# Shaping a nanobody against a bacterial TDG/mug DNA glycosylase

The target is a bacterial TDG/mug DNA glycosylase family protein: MEARDEGMPVRGRTPRPSKEELEAARDKVVPDLVAEGLDVLFCGINPGLISGSLGHHFANPGTRFWPALHGSGLTPRRVWPDEEDLLLSLGLGITNVVARTTAQADELSREEITRGGQELRRKVLRWRPRWLAVLGITAYRDAFGEPKAKVGPQAATVGSTRVWLLPNPSGRNAHWQQGELTEEFARFRRAAGIPDRSAGTR

The starting nanobody, numbered sequentially like the target, is: QVQLQESGGGLVQAGGSLRLSCKASGILSRYVVYTWYRQAPGKERELVALITNNGITKTVDSVKGRFTISRDNVQNTVYLEMNNLKPEDTAVYYCNAKDVVLAAEYWGQGTQVTVSS

Structure prediction before any mutation:
Amino acid sequence: MEARDEGMPVRGRTPRPSKEELEAARDKVVPDLVAEGLDVLFCGINPGLISGSLGHHFANPGTRFWPALHGSGLTPRRVWPDEEDLLLSLGLGITNVVARTTAQADELSREEITRGGQELRRKVLRWRPRWLAVLGITAYRDAFGEPKAKVGPQAATVGSTRVWLLPNPSGRNAHWQQGELTEEFARFRRAAGIPDRSAGTR
Amino acid sequence: QVQLQESGGGLVQAGGSLRLSCKASGILSRYVVYTWYRQAPGKERELVALITNNGITKTVDSVKGRFTISRDNVQNTVYLEMNNLKPEDTAVYYCNAKDVVLAAEYWGQGTQVTVSS
């Protein structure tokens, strides 16, 4: 039996793929982190090359997703991409609108995003999370056919699942700084009735 | 010190059943993922099934419908019920616990499962 002494996530833990590995990652699929009984199913647009290469969601070091989860109280500490299965113990899952890996999301046609929205709906009806939290205003508008949708709760549901729209947590999202993004995640956490887990153990 | 102790492995004929147990001792937080892994000779270790403290389970397709993971919260024991066993299920099965709050991972020593044809 072996105990791991490296429990403090002070720095990035994901090794950088080589240029060749990144090129080979195109069209790969990162398996969904899904199960019955989830409180929240987070939904990104599609995997980027680093995520596709490593087989982990949100593995790009520049993403704000993991810090936003921690800073908003959705996770009790910073969780790293290679330990994403731990999210299930918190009632959290991850999927994407489109499963295939690309270098940039704008390589996806509107038609592909629309078909992805249809497939996403089928996934949500299968797993029935309490909330679907879509990460990206433009992607939500395209995938759900809601051209005027804004951040926050959406009137439409998917079966019994309620829908919340959050800003894209990509580090390239110039409209949202880390603190603003974290506050939107916290607003969502409170609306979803999830306790602030970052208050530590007691 | 958290310790994981597996038991219940052995030799069984194809079509048979076994129940593996993993008893966890020591202090774990409320947010833990328990996983059964297996490793066949010459192959990489692979996830078989997991269960969280809050009862969420996940099972890989290759054993879906044949293997069931469950947990006894009082005894702090995780079970893997294996039915309709096939020779390709032959492997060392490892219990794993990952504690989200403590950022710690623990492994059992493994238990051998051998399925004869």

Every structure and every statement about binding here comes from computational prediction, not measurement.

## CDR2 and the flank of CDR3

The first candidate carries L50→V in the binder's CDR2, where leucine rests against D85 on a target helix. For this variant, binding to the target probably deteriorates. V50 makes no lasting contact, and binder Y31 loses target S89. Valine is likely too short to reach the helix.

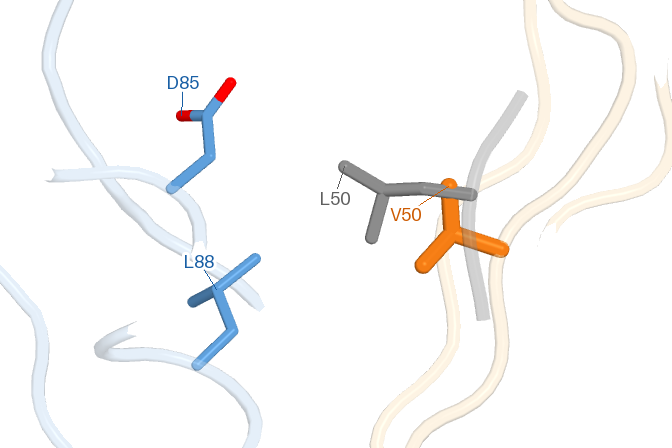
L50→V near target D85 and L88, with the old side chain gray, the new one orange and target residues blue. The close-ups each come from a single predicted structure, whose polar contacts are dashed; the text goes by what most predictions agree on, which may be fewer bonds.

Y106→F removes a hydroxyl from a CDR3 ring that lies against target A3. The mutation is predicted to favor binding. F106 has no persistent contact with the target, so the contacts do not explain the gain. This candidate becomes the running best.

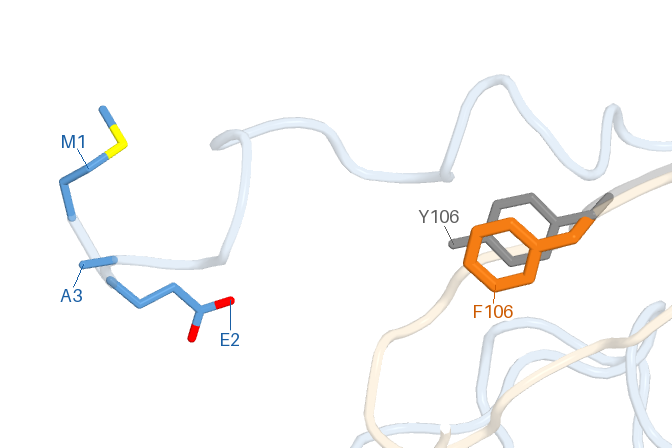
Y106→F with target M1, E2 and A3.

A103→P replaces a CDR3 alanine that sits against target R77. It greatly weakens predicted binding and is dropped. P103 only grazes target R11 and R77, while binder Y31 loses target R197 and binder V101 loses target P76. Proline restricts the backbone and may bend the loop out of its preferred shape.

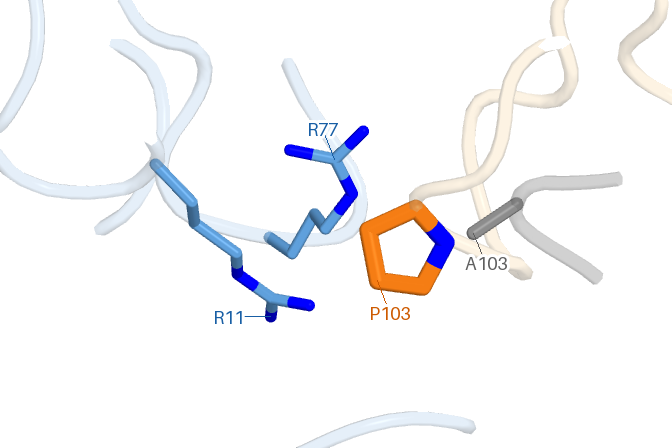
A103→P with target R11 and R77.

## CDR2 against the target helix

The next candidate combines L50→I and T52→G. In the running best, L50 only brushes target D85 and L88, while T52 nestles against target L88 and S89. For this pair, binding probably deteriorates sharply, and no reliable complex emerges. Glycine removes the side chain at 52 and isoleucine reshapes the one at 50, but their effects cannot be separated.

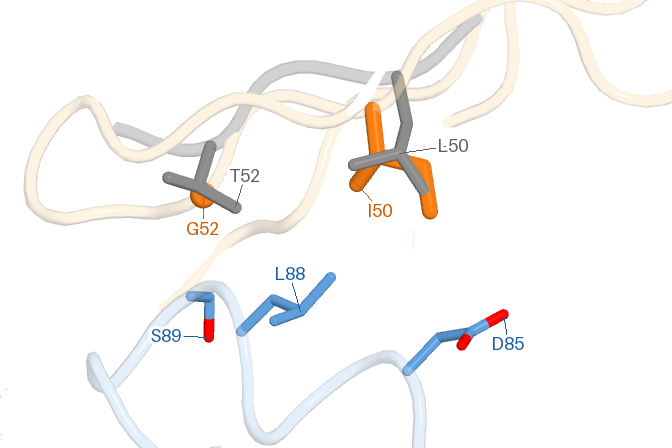
T52→G and L50→I with target D85, L88 and S89.

T52→I alone swaps the threonine beside target L88 and S89 for a larger, wholly nonpolar residue. It strongly disfavors modelled binding, again leaving the binder's placement uncertain. Isoleucine keeps threonine's branching, so the site may depend on small size, the hydroxyl, or both.

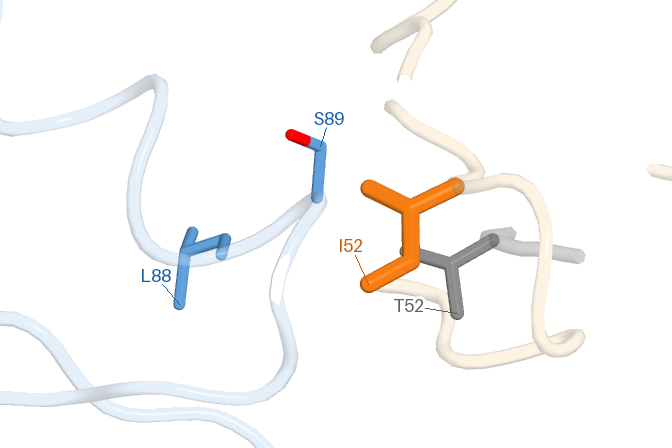
T52→I with target L88 and S89.

Another candidate pairs I56→R in CDR2 with V100→L in CDR3. Binder I56 leans on target L88, while V100 touches target P76 and L86 and forms a backbone hydrogen bond to R77. Together the mutations greatly weaken predicted binding, and no dependable binding mode is found. Arginine brings charge to a nonpolar contact and leucine adds bulk, but this candidate alone cannot show which matters.

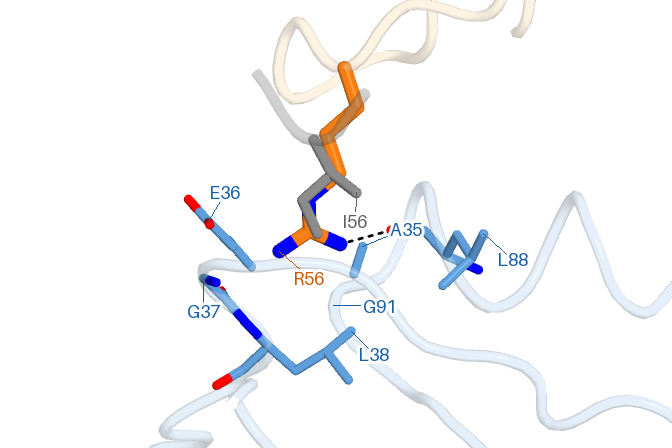
I56→R with target residues A35 to L38, L88 and G91.

T52→M puts a long, flexible side chain in place of the threonine against target L88 and S89. For this variant, binding probably deteriorates severely. M52 keeps both neighbors and also reaches target D85, while binder Y31 loses target R197. Touching more of the target need not mean fitting it better. Like isoleucine, methionine is larger than threonine and lacks its hydroxyl.

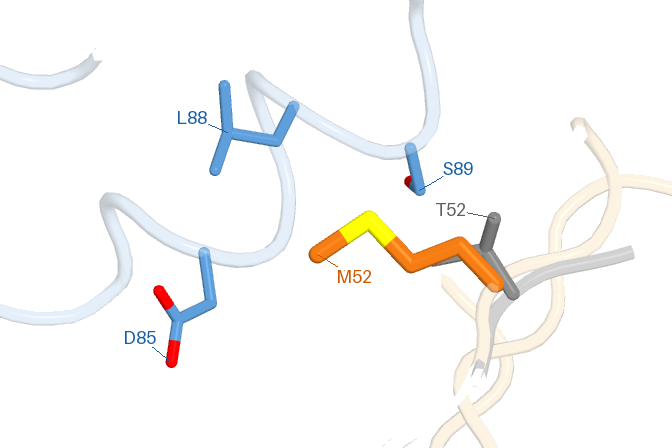
T52→M with target D85, L88 and S89, the old binder overlaid on the new pose.

## CDR3 between loop and helix

V100→L now comes alone, lengthening the side chain that contacts target P76 and L86 while its backbone bonds to R77. The mutation is predicted to favor binding and joins the running best. L100 keeps those interactions and also presses against target R77 and L90. Binder K98 gains a salt bridge to target D85, although binder V101 and A103 lose target P76 and R77, respectively. Leucine likely fills this largely nonpolar site more completely, which points to I56→R as the trouble in the earlier pair.

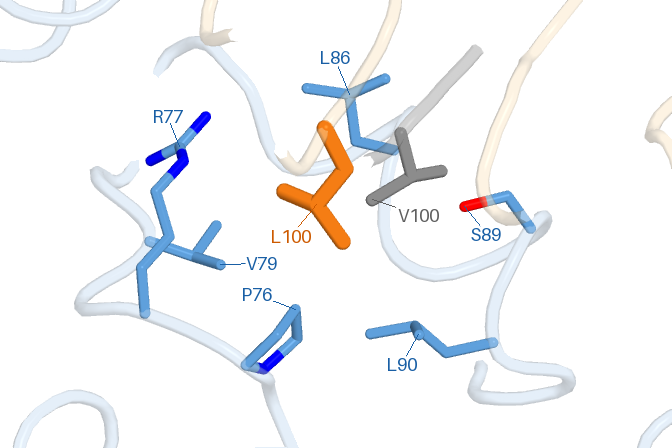
V100→L with target P76, R77, V79, L86, S89 and L90.

L100→R places a charge where leucine lies among target P76, R77, L86 and L90. It greatly weakens predicted binding, and the complex can no longer be modelled with confidence. Burying arginine among nonpolar side chains, next to another arginine, is probably costly.

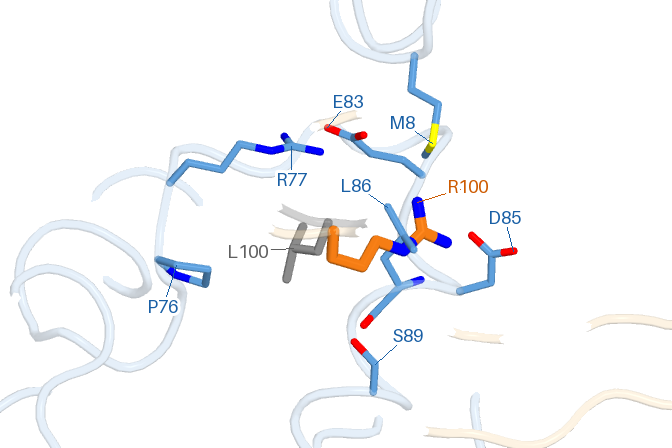
L100→R with target residues including P76, R77, D85 and L86, the variant overlaid on the earlier pose.

I56→L and K98→S come together next. Binder I56 now rests on target G37, and K98 lies along target L86 while forming its salt bridge with D85. For this candidate, binding probably deteriorates substantially. L56 still meets G37, but S98 only skims L86 and the salt bridge is gone. Losing the charge pair is a plausible cause, though neither mutation is isolated.

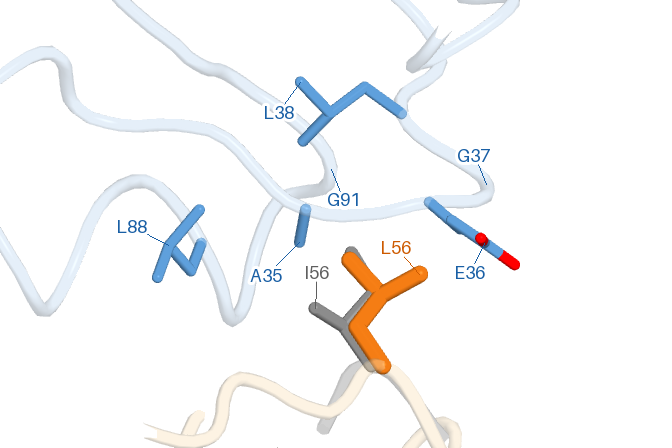
I56→L with target residues A35 to L38, L88 and G91.

## The target loop around E36

The following candidate carries T57→F and V101→I. Both original residues are marginal contacts: T57 with target A35, and V101 with target P76 and T201. The pair is predicted to favor binding and becomes the running best.

The binder shifts position. F57 lies against target E36, their backbones sharing a hydrogen bond, and I101 settles onto target P76. Binder V33, I56 and K58 also gain contact with target S89, G91 and A35, respectively. The larger side chains may seat both loops more closely, but neither mutation can take the credit alone.

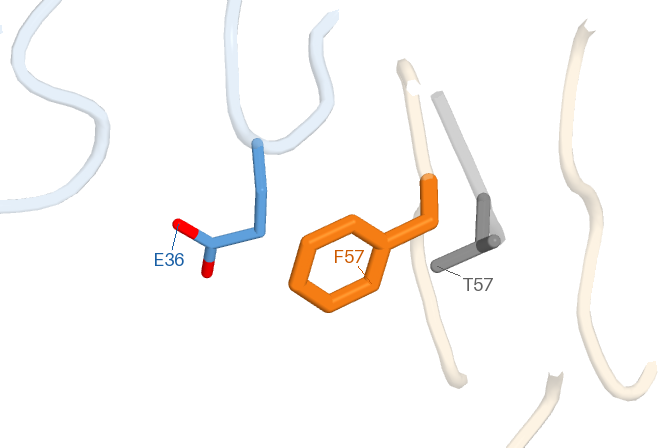
T57→F with target E36.

G55→H and F57→V both alter CDR2, where G55 lightly brushes target E36 and F57 holds it through packing and the backbone bond. They greatly weaken predicted binding. H55 finds no stable partner, and V57 only grazes target A35. The new contacts made by binder V33, I56 and K58 disappear, although binder I56 regains target L88 and binder L100 regains target R77. Losing the ring, or a glycine that may help the loop turn, could undo the closer fit.

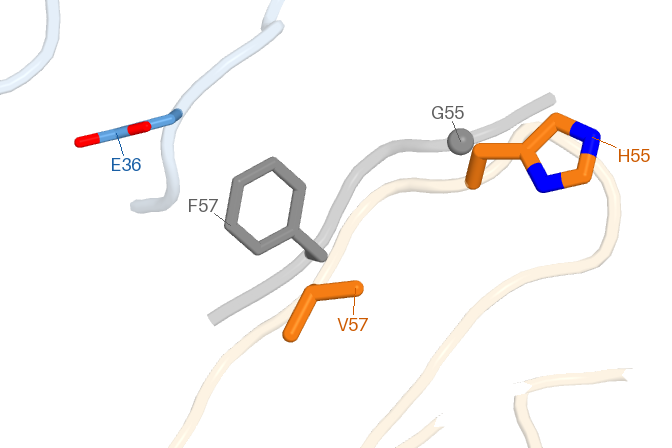
F57→V and G55→H with target E36.

I56→L is now paired with L100→A. Binder I56 touches target G37, L38 and G91, while L100 touches target P76, L86 and L90 and bonds through its backbone to R77. For this variant, binding probably deteriorates steeply.

In a shifted pose, L56 meets target A35 and L38, and A100 retains only the backbone bond. Binder F57 lets go of target E36 and binder Y31 of target P76, while binder A103 returns to target R77. Emptying the site that leucine filled is a likely cost, but I56→L may contribute too.

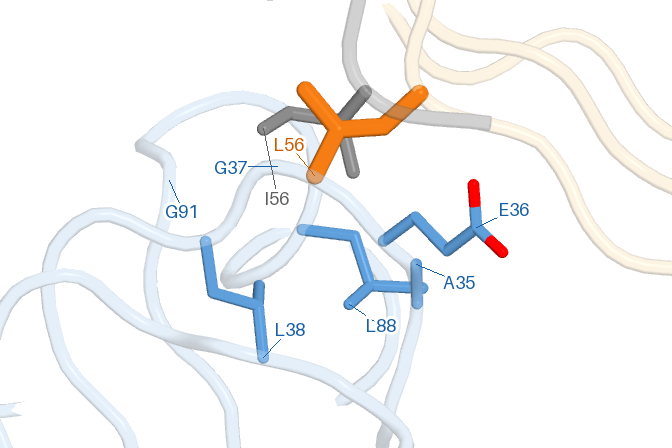
I56→L with target residues A35 to L38, L88 and G91.

## CDR3 beside D85 and R77

K98→Y replaces the lysine that runs along target D85 and L86 and forms a salt bridge with D85. It disfavors modelled binding and is not kept. Y98 contacts target R11, E83 and L86, with a hydrogen bond to E83. As the binder shifts, its V33 loses target S89, its I56 trades target G37 and L38 for L88, and its L100 gains target R77. These contacts apparently do not repay the lost charge pair, which the serine variant also lacked.

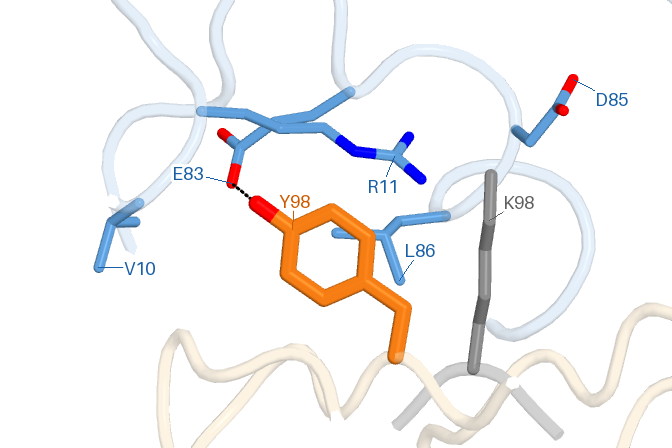
K98→Y with target V10, R11, E83, D85 and L86.

A103→S adds a hydroxyl to an alanine that now makes only faint contact with target R77. It leaves predicted binding about unchanged, so the running best keeps alanine. S103 forms a hydrogen bond to R77, but at the edge of the interface this may merely replace one with water. Unlike proline, serine leaves the backbone free.

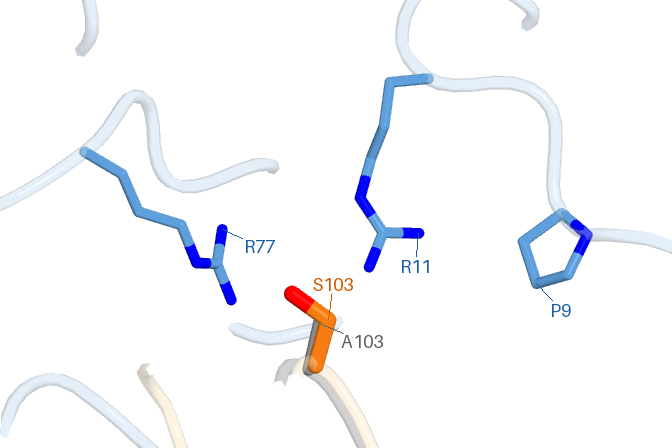
A103→S with target P9, R11 and R77.

## CDR1 and CDR2 around S89

V32→Q alters a CDR1 residue that scarcely reaches target S89. For this variant, binding probably deteriorates greatly. Q32 is just as marginal a contact, yet binder Y31 loses target S89, binder K58 loses target W127, and binder K98 no longer packs against target D85. Valine may support the loop's shape and thereby position other residues.

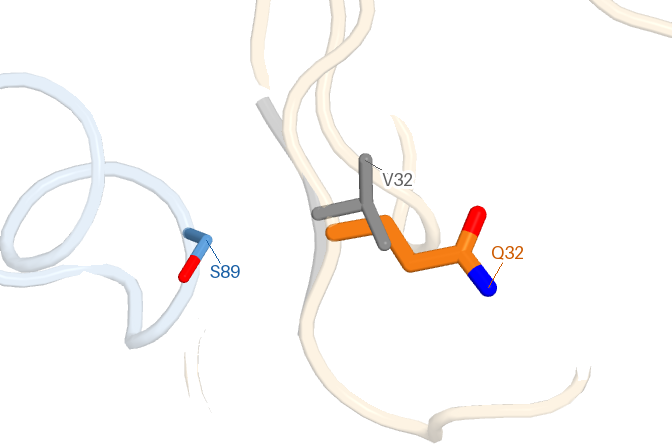
V32→Q with target S89.

Y31→N replaces the CDR1 ring that spans target P76, S89 and L90. It strongly disfavors modelled binding, and no trustworthy arrangement of the complex remains. A small, polar asparagine probably cannot cover the surface that tyrosine bridges between loop and helix.

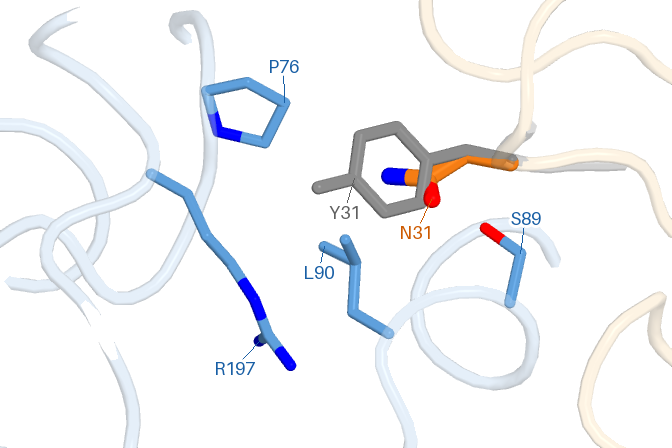
Y31→N with target P76, S89, L90 and R197, the variant overlaid on the earlier pose.

T52→P substitutes a rigid ring for the threonine against target L88 and S89. It greatly weakens predicted binding, leaving the pose unresolved. Proline may distort CDR2, and like every other replacement tried here it lacks threonine's combination of compact branching and a hydroxyl.

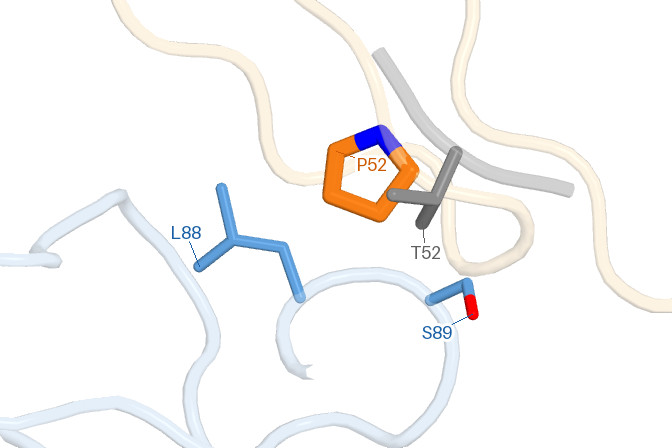
T52→P with target L88 and S89, the variant overlaid on the earlier pose.

## The resulting interface

The best design overall carries T57→F, V100→L, V101→I and Y106→F. It is predicted to bind far better than the starting nanobody, with a confidently modelled interface.

Its sequence is: QVQLQESGGGLVQAGGSLRLSCKASGILSRYVVYTWYRQAPGKERELVALITNNGIFKTVDSVKGRFTISRDNVQNTVYLEMNNLKPEDTAVYYCNAKDLILAAEFWGQGTQVTVSS

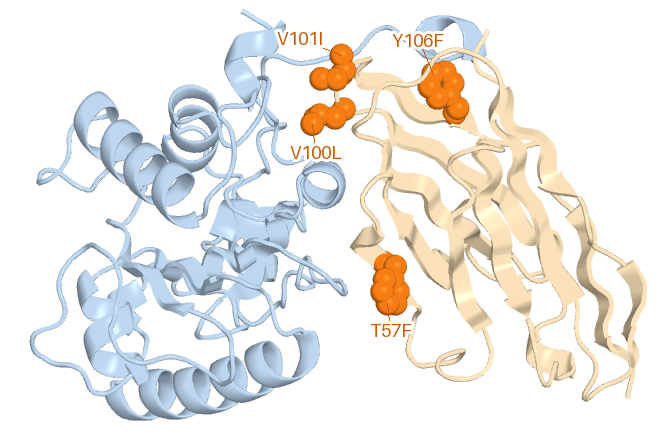
The final complex, with the target pale blue, the binder pale orange and side chains that differ from the start as orange spheres.

The predictions favor a binder that covers the target's helical stretch from D85 to L90 and the loops on either side. At the patch formed by target P76, L86 and L90, they favor aromatic Y31 and a leucine at binder position 100, whose backbone bonds to target R77. Along the helix, they favor leucine at binder position 50, threonine at 52, and a lysine at 98 to pair with target D85.

Binder I56, F57 and K58 hold the target loop from V34 to L38, while binder I101 covers target P76. F57 and I101 are supported only as a pair, and I56 is never replaced alone. Binder V32 and F106 are preferred despite little or no direct contact.

The predictions argue against arginine at binder position 100 and probably 56, proline at 52 or 103, and shrinking the side chains at 31 or 50. They also discourage giving up the charge at 98 or the threonine at 52, even when the replacement reaches more of the target.